Target, the curli production assembly/transport component CsgE of Salmonella typhi: NEVEVEVPGLLTDHTVSSIGHEFYRAFSDKWESEYTGNLTINERPSARWGSWITITVNQDVIFQTFLFPMKRDFEKTVVFALAQTEEALNRRQIDQTLLSTSDLARDEF

Starting antibody Fv, with heavy and light chains each numbered sequentially: VH: QVQLVQSGAEVKKPGASVKVSCKASGYTFTDHDIHWVRQAPGQGLEWMGYIDPEEGDAKYAQNFQDRVTMTRDTSISTAYMELSRLRSDDTAVYYCARTSEEIFLRIFLYWGQGTTVTVSS VL: DIVMSQSPSSLSASVGDRVTITCKSSQSIYDSLQGKNYLAWYQQKPGKSPKLLIYWNKKLDSGVPDRFSGSGSGTDFTLTISSLQPEDFATYYCQQSFDGFTFGQGTKLEIK

In silico complex, binder last:
Amino acid sequence: NEVEVEVPGLLTDHTVSSIGHEFYRAFSDKWESEYTGNLTINERPSARWGSWITITVNQDVIFQTFLFPMKRDFEKTVVFALAQTEEALNRRQIDQTLLSTSDLARDEF
Amino acid sequence: QVQLVQSGAEVKKPGASVKVSCKASGYTFTDHDIHWVRQAPGQGLEWMGYIDPEEGDAKYAQNFQDRVTMTRDTSISTAYMELSRLRSDDTAVYYCARTSEEIFLRIFLYWGQGTTVTVSS
Amino acid sequence: DIVMSQSPSSLSASVGDRVTITCKSSQSIYDSLQGKNYLAWYQQKPGKSPKLLIYWNKKLDSGVPDRFSGSGSGTDFTLTISSLQPEDFATYYCQQSFDGFTFGQGTKLEIK
């Protein structure tokens, strides 16, 4: 029942605009996960009304949304991003466990 | 059950201002943005901007940035759009609109009945 | 700003006809994460406010008849009415909502 101390995952800020940096800060302040890999938050500004935000794991996009500068959409987007990212990471971890179990079965008996 | 009811028609002279109201009912007023869209006679729809009624923050389309002000009064669930320095080509029907419950759809599901503003000398 | 261009600007047709209306965006409005184009179609009758028909290019709003459909991807989109009914004579607008909100100039569908 005792958990080994793992190296914390890295959360990388690749945002470029002030609202993108606010997204990163809000996300990182609330992000709590056992994931130890690197997450990157990327921004592609797409006109003066907002920005396209992606969250990637090893170049794989696991979450993507358009970030409007209005506070209501901003906060709901952060909440959605936190939930969706955690869900995506859990699914990846489950897939990796199944692959490892298959490899062990081949080695045994 | 969501309703947006707008103020009545207006006739204005060039150089004047007009303020159109949009009273919301059937939902919690501060939970959803109010957008404004106008339509000149025989022309298409033109998005003007929106307001966040909770904070009172507004954003405007570039064409209107210098002349439009969007406000609200949360105590009576009402949004307002004021357009100043009116010109004859501001003659149009002005609509308020609200997005659907699902914010990521970004569609205008609910519309007011429209307010005709006529600008003539 | 994303510009939306509709064609034709007007169209005459008879009840029962199949009609198509096209809409082109100046840049992609496709959200690859959701697999959706942020493209909507609205119907507007004289003296009335616009009514949503289709969102995400292909999804019919509740209560919209299945004779309406959307197709296309990226920058090129089409609204199809498979068998025109008398109540379908109206003006139709496409709208992008990927980056801000921009309407096409409209297509007026008239009875022949």
């Amino acid at each position: 029942n005792e958990v080994e101390v793992e190296v914390p995952g890295l959360l990388t800020d690749h945002t470029v605009s002030s609202i993108g940096h606010e997204f990163y800060r809000a996300f990182s302040d609330k992000w709590e996960s056992e994931y130890t890999g690197n997450l990157t938050i990327n921004e592609r500004p797409s006109a003066r009304w907002g920005s396209w935000i992606t969250i990637t794991v090893n170049q794989d996009v696991i979450f993507q949304t358009f970030l409007f500068p209005m506070k209501r959409d901003f906060e709901k987007t952060v909440v959605f991003a936190l939930a969706q990212t955690e869900e995506a990471l859990n699914r990846r971890q489950i897939d990796q466990t199944l692959l490892s179990t298959s490899d062990l079965a081949r080695d045994e008996f | 059950q969501v309703q947006l009811v707008q103020s009545g028609a207006e006739v204005k002279k060039p150089g004047a201002s007009v303020k159109v109201s949009c009273k919301a009912s059937g939902y919690t007023f501060t939970d959803h943005d109010i957008h404004w869209v106008r339509q000149a006679p025989g022309q298409g729809l033109e998005w003007m901007g929106y307001i966040d009624p909770e904070e009172g923050d507004a954003k405007y389309a570039q064409n209107f940035q210098d002349r439009v002000t969007m406000t609200r009064d949360t105590s009576i669930s009402t949004a307002y759009m004021e357009l100043s320095r009116l010109r004859s080509d501001d003659t149009a029907v002005y609509y308020c609109a609200r997005t659907s419950e699902e914010i990521f759809l970004r569609i205008f599901l609910y519309w007011g009945q429209g307010t005709t503003v006529t600008v003539s000398s | 700003d994303i510009v939306m261009s509709q064609s034709p600007s007007s169209l005459s047709a008879s009840v029962g006809d199949r009609v198509t209306i096209t809409c082109k965006s100046s840049q992609s409005i496709y959200d690859s994460l959701q697999g959706k184009n942020y493209l909507a179609w609205y119907q507007q009758k004289p003296g009335k406010s616009p009514k949503l028909l289709i969102y995400w290019n292909k999804k019919l709003d509740s209560g919209v008849p299945d004779r309406f459909s959307g197709s296309g991807s990226g920058t090129d989109f089409t609204l199809t009415i498979s068998s025109l009914q008398p109540e379908d004579f109206a003006t139709y607008y496409c709208q992008q909502s990927f980056d801000g909100f921009t309407f096409g100039q409209g297509t007026k569908l008239e009875i022949k």

All structures and binding effects here are computed, not measured.

Are heavy P53D, light D31Q and light D99Y likely to harm binding? No, they are likely neutral. They add a charge to CDR-H2 and remove charges from CDR-L1 and CDR-L3, but neither this variant nor the start can be placed reliably on the target. The start remains the reference, the best design so far, on which each round builds.

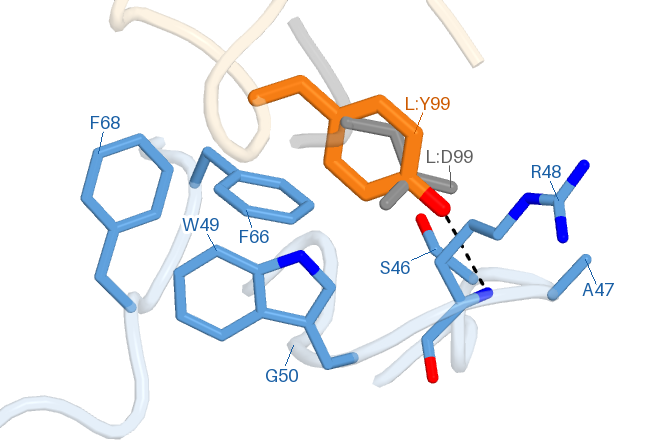
Light D99Y, with the old side chain gray, the new one orange and target residues, including W49, F66 and F68, blue. Only one of the repeated predictions is pictured each time, with dashes for its possible hydrogen bonds; the discussion ignores those that don't recur across predictions.

Does binding get worse or better with heavy D52W and light G100I? Most likely neither. Extra hydrophobic bulk in CDR-H2 and CDR-L3 leaves the antibody's position uncertain, and both changes are dropped.

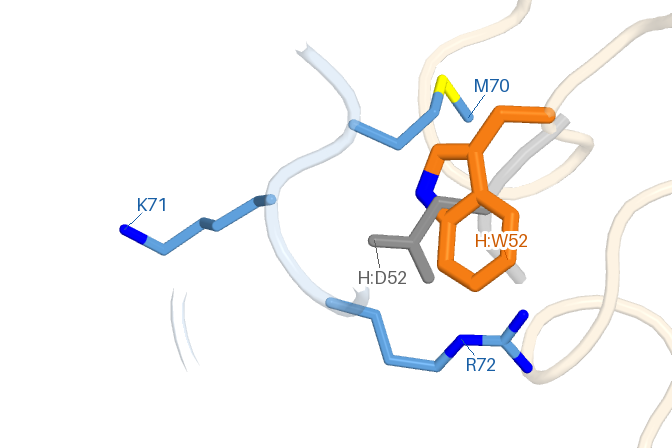
Heavy D52W beside target M70, K71 and R72.

What is the predicted binding consequence of heavy I51W, I103L and R106I? None. Enlarging a CDR-H2 residue and making CDR-H3 more hydrophobic yields no dependable contacts, so the reference stands.

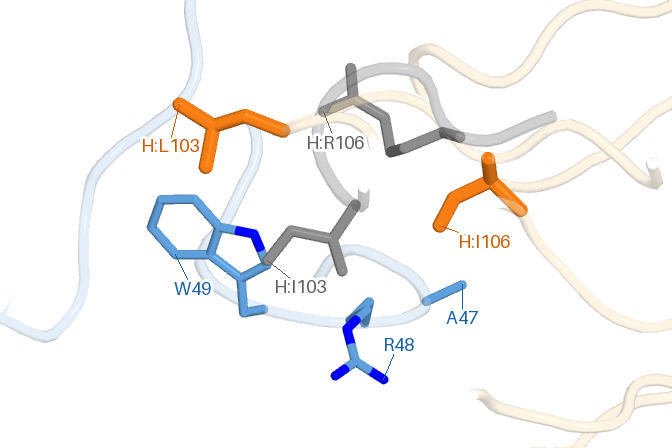
Heavy R106I and I103L near target A47, R48 and W49, with the old binder laid onto the new pose.

Is predicted binding enhanced by heavy D31W? No, it is essentially unaltered. With an aromatic ring replacing this CDR-H1 acid, the design fares as poorly as the reference and still lacks a clear binding mode.

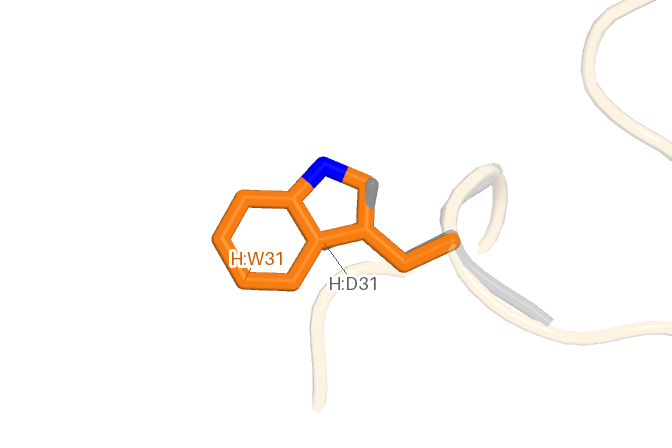
Heavy D31W, with the old binder overlaid on the new pose and no target residue close enough to draw.

Is combining heavy D33K with light D31L and F101W likely to be harmful to binding? No, likely neutral. The charge reversal in CDR-H1 and the hydrophobic changes in CDR-L1 and CDR-L3 leave the complex unresolved, and none is kept.

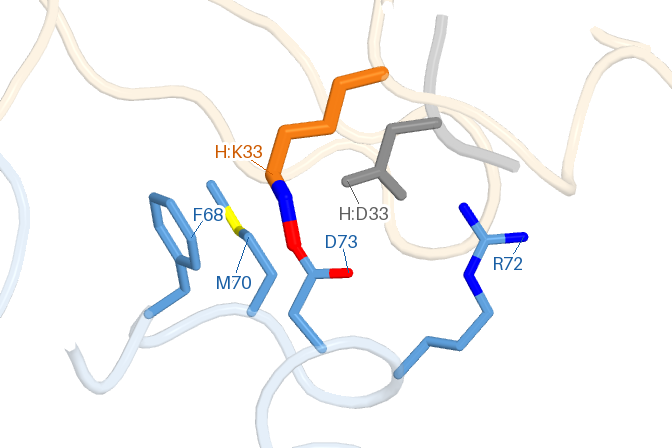
Heavy D33K with target F68, M70, R72 and D73.

Can you tell whether binding gets worse or better with heavy P53Y, light S32T and light L33H? Most likely neither. These CDR-H2 and CDR-L1 changes give no trustworthy interface to interpret, and the start is still the reference.

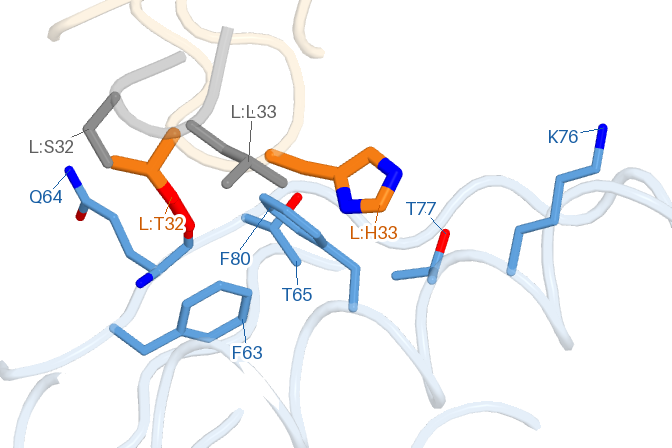
Light L33H and S32T near target F63, Q64 and F80, with the old binder superposed on the new pose.

What verdict describes the computed effect of heavy H32W, D52Q and E55W on binding? None. CDR-H1 and CDR-H2 each gain a tryptophan and the latter loses negative charge, yet the antibody's placement stays in doubt. These changes are set aside.

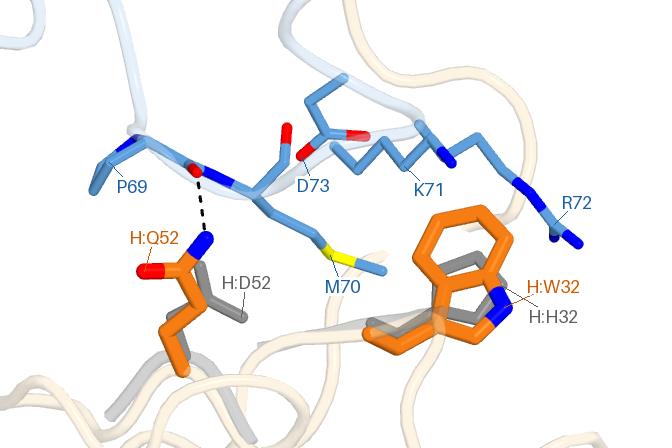
Heavy D52Q and H32W near target P69 through D73, with the old binder laid onto the new pose.

Is predicted binding enhanced by light D99E and G100P? Yes, enhanced. The antibody now takes a credible position, with CDR-L3 against an aromatic patch of the target. Light E99 rests on target F66, while light P100 meets target W49, in a loop, and F66 and F68, in a strand.

Proline offers a nonpolar ring and restricts a backbone that glycine leaves flexible, and glutamate reaches farther than aspartate. Either could help, and this round does not separate them. Both enter the new reference.

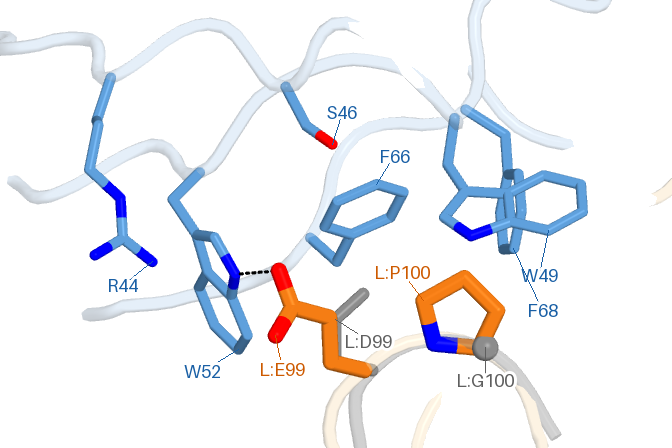
Light D99E and G100P near target W49, W52, F66 and F68, with the old binder overlaid on the new pose.

Is light P100F likely to harm binding? No, it is likely beneficial. Like proline, phenylalanine at this CDR-L3 position touches target W49 and F68, though it gives up F66. Heavy D57 also loses target M70, and heavy Q62 loses its hydrogen bond and packing with target R48.

These losses do not explain the gain, although an aromatic ring may simply suit its aromatic neighbors. Light F100 is carried forward.

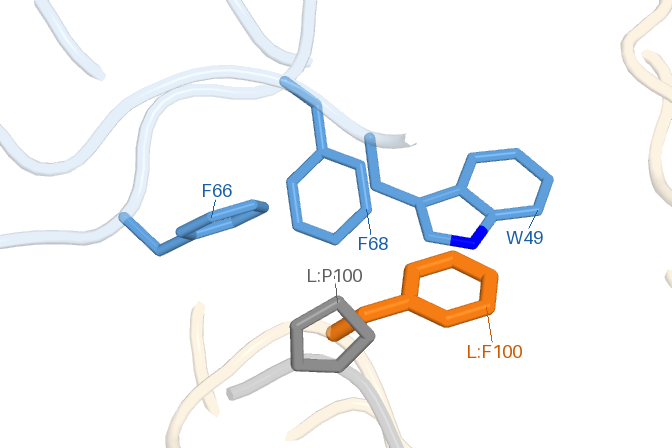
Light P100F among target W49, F66 and F68.

Does binding get worse or better with heavy D33G, light F100P and light F101Y? Better, most likely. Heavy D33, in CDR-H1, forms a salt bridge with target R72 but also sits near the like-charged target D73. Glycine removes both interactions and only grazes target M70. Heavy T30 and D52 let go of target R72, and D52 instead lies against target M70 and hydrogen-bonds to the backbone of target K71. Heavy I103 gains contact with target D73.

In CDR-L3, the restored proline trades target W49 and F68 for F66, while light Y101 reaches target F68, where F101 has no lasting contact. Relief of charge repulsion and the new aromatic contact are both plausible causes, but neither is isolated. All three changes pass into the reference.

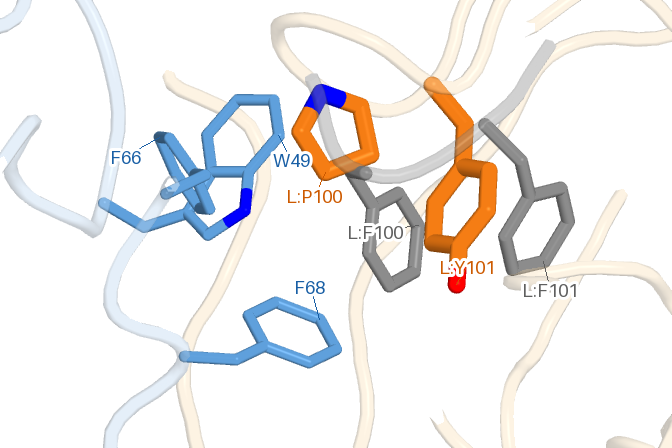
Light F100P and F101Y with target W49, F66 and F68.

What is the expected binding consequence of light L33I and N57A? None. In CDR-L1, light L33 lies along target strand residues V61, I62, F63 and Q64, whereas isoleucine keeps only V61 and Q64. Light position 57, in CDR-L2, has no persistent contact either way.

Other contacts shift, with heavy Y50 gaining a hydrogen bond to target D73 and light E99 losing one to target W52. Gains and losses may roughly cancel, and the reference is unchanged.

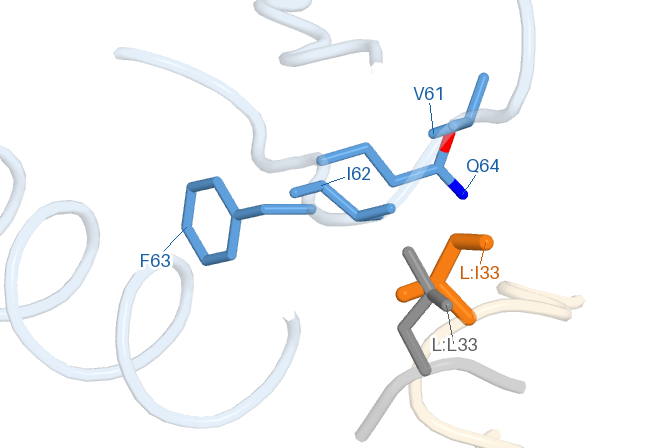
Light L33I against target V61, I62, F63 and Q64.

Is predicted binding enhanced by light N57A alone? No, it is essentially unaltered. Neither side chain engages the target steadily, which probably explains the tolerance. Shifts elsewhere, including a new salt bridge from heavy E54 to target R72 and lost packing between heavy Y50 and target M70, bring no net advantage. The reference keeps its asparagine.

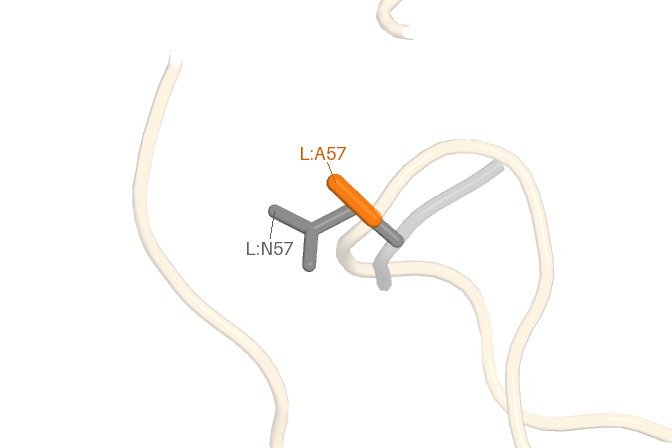
Light N57A, with no target residue near enough to show.

Are heavy G33V and light Y101F likely to be harmful to binding? Yes, likely harmful. Valine presses on target R72, where glycine only brushes M70. Heavy T30 and D52 return to target R72, while heavy D52 and E55 lose target K71 and heavy K59 loses target P69. Without its hydroxyl, light residue 101 no longer stays on target F68.

A side chain at heavy 33 may draw the neighboring loop into a less favorable arrangement, or the tyrosine may be missed, or both. Neither change is kept.

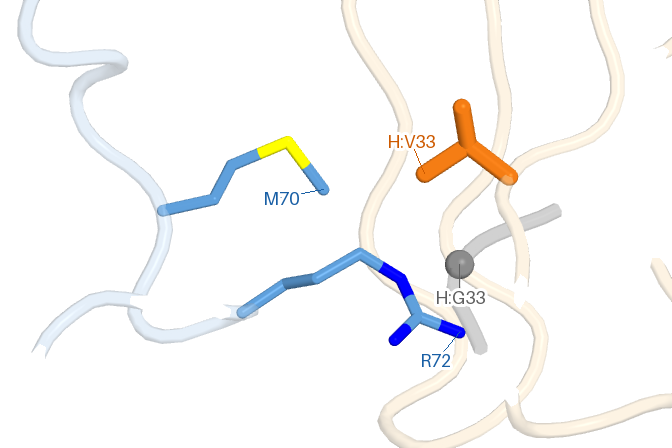
Heavy G33V beside target M70 and R72.

Would binding get worse or better with heavy E101D, light F98V and light P100M? Most likely neither. Heavy residue 101, in CDR-H3, goes from skimming target K76 to skimming R72. Light V98 preserves the contact with target W52, and methionine extends the reach of light 100 from target F66 to W49 and F68 as well.

Heavy D52 and E55, however, lose their hold around target M70 and K71, which may offset the broader packing. The reference stays.

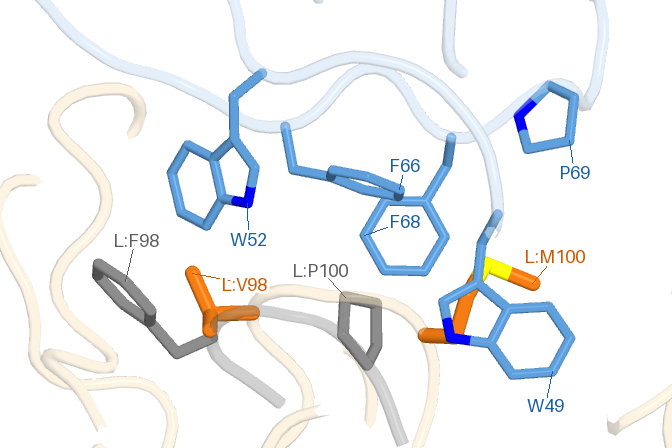
Light P100M and F98V with target W49, W52, F66 and F68.

Which word sums up the modelled effect on binding of heavy E55D, heavy E101D and light L33I? None. The shorter heavy D55 scarcely reaches target K71, heavy D101 loses a marginal touch on target K76, and light I33 again contacts only target V61 and Q64. New hydrogen bonds to target S46, R48 and W52 may compensate, and the reference is retained.

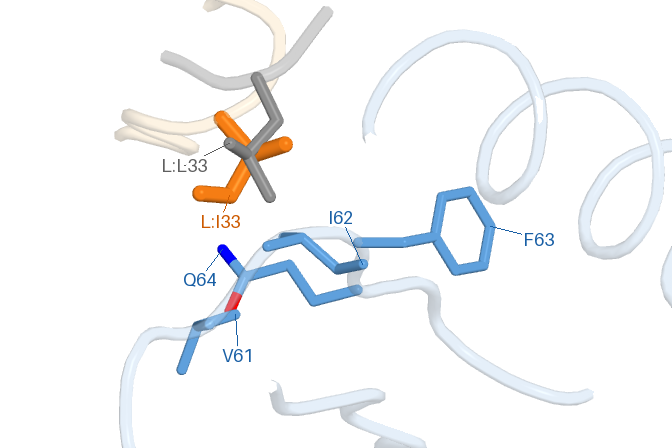
Light L33I alongside target V61 through Q64.

Is predicted binding enhanced by heavy F104I, light Q34F and light P100G? No, it is greatly diminished, and the antibody can no longer be placed with confidence. In the reference, heavy F104 of CDR-H3 sits on target helix residues K76, T77 and F80, light Q34 of CDR-L1 also meets F80, and light P100 rests on target F66.

Every design tried with glycine at light 100 lacks a reliable pose, which makes that change a suspect. Disturbed packing on the helix could matter as much, however, and all three changes are discarded.

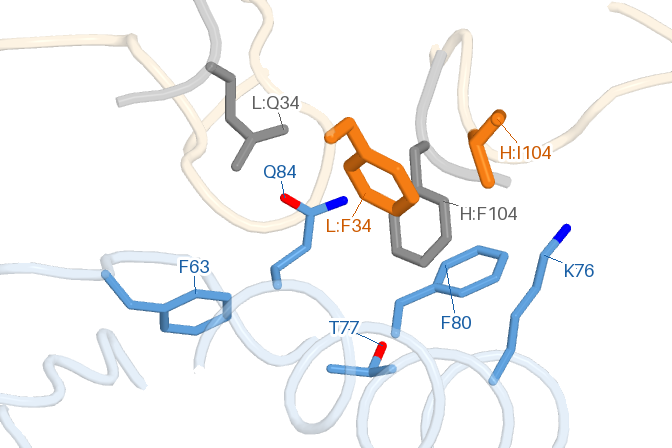
Heavy F104I and light Q34F near target K76, T77, F80 and Q84.

The best design overall comes from the tenth round: VH: QVQLVQSGAEVKKPGASVKVSCKASGYTFTDHGIHWVRQAPGQGLEWMGYIDPEEGDAKYAQNFQDRVTMTRDTSISTAYMELSRLRSDDTAVYYCARTSEEIFLRIFLYWGQGTTVTVSS VL: DIVMSQSPSSLSASVGDRVTITCKSSQSIYDSLQGKNYLAWYQQKPGKSPKLLIYWNKKLDSGVPDRFSGSGSGTDFTLTISSLQPEDFATYYCQQSFEPYTFGQGTKLEIK

It carries heavy D33G and light D99E, G100P and F101Y. It is predicted to bind far better than the start, with moderate confidence in the modelled interface.

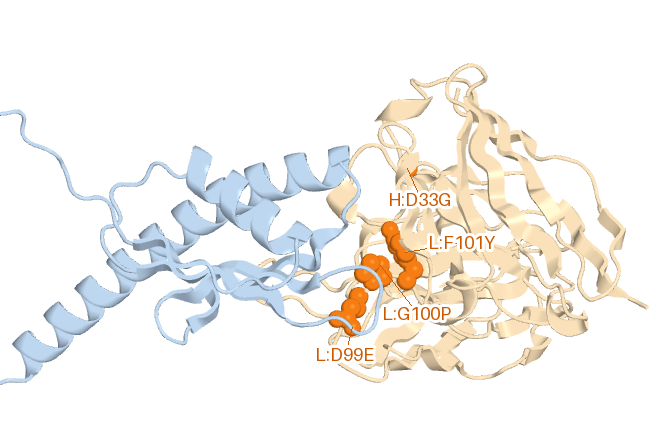
The whole final complex, with the target pale blue, the binder pale orange and side chains that differ from the start as orange spheres.

The predictions favor a binder that covers the target's aromatic patch with CDR-L3: light F98 and E99 on target W52, light P100 on F66 and light Y101 on F68. Light 100 appears to need a nonpolar side chain, with proline, phenylalanine and methionine all accommodated in their respective settings. Aromatic heavy F104 and aliphatic heavy I103 cover the target helix, while a branched hydrophobic residue at light 33 lies along the strand at target V61 to Q64.

They also favor glycine at heavy 33 together with tyrosine at light 101, in a design where polar heavy Y50 and D52 hydrogen-bond to the target backbone at M70 and K71. Pairing an acid with target R72 appears dispensable, particularly if it brings that acid near target D73. Although the evidence comes from combined changes, the predictions argue against glycine at light 100, valine at heavy 33 paired with phenylalanine at light 101, and replacing heavy F104 and light Q34 together.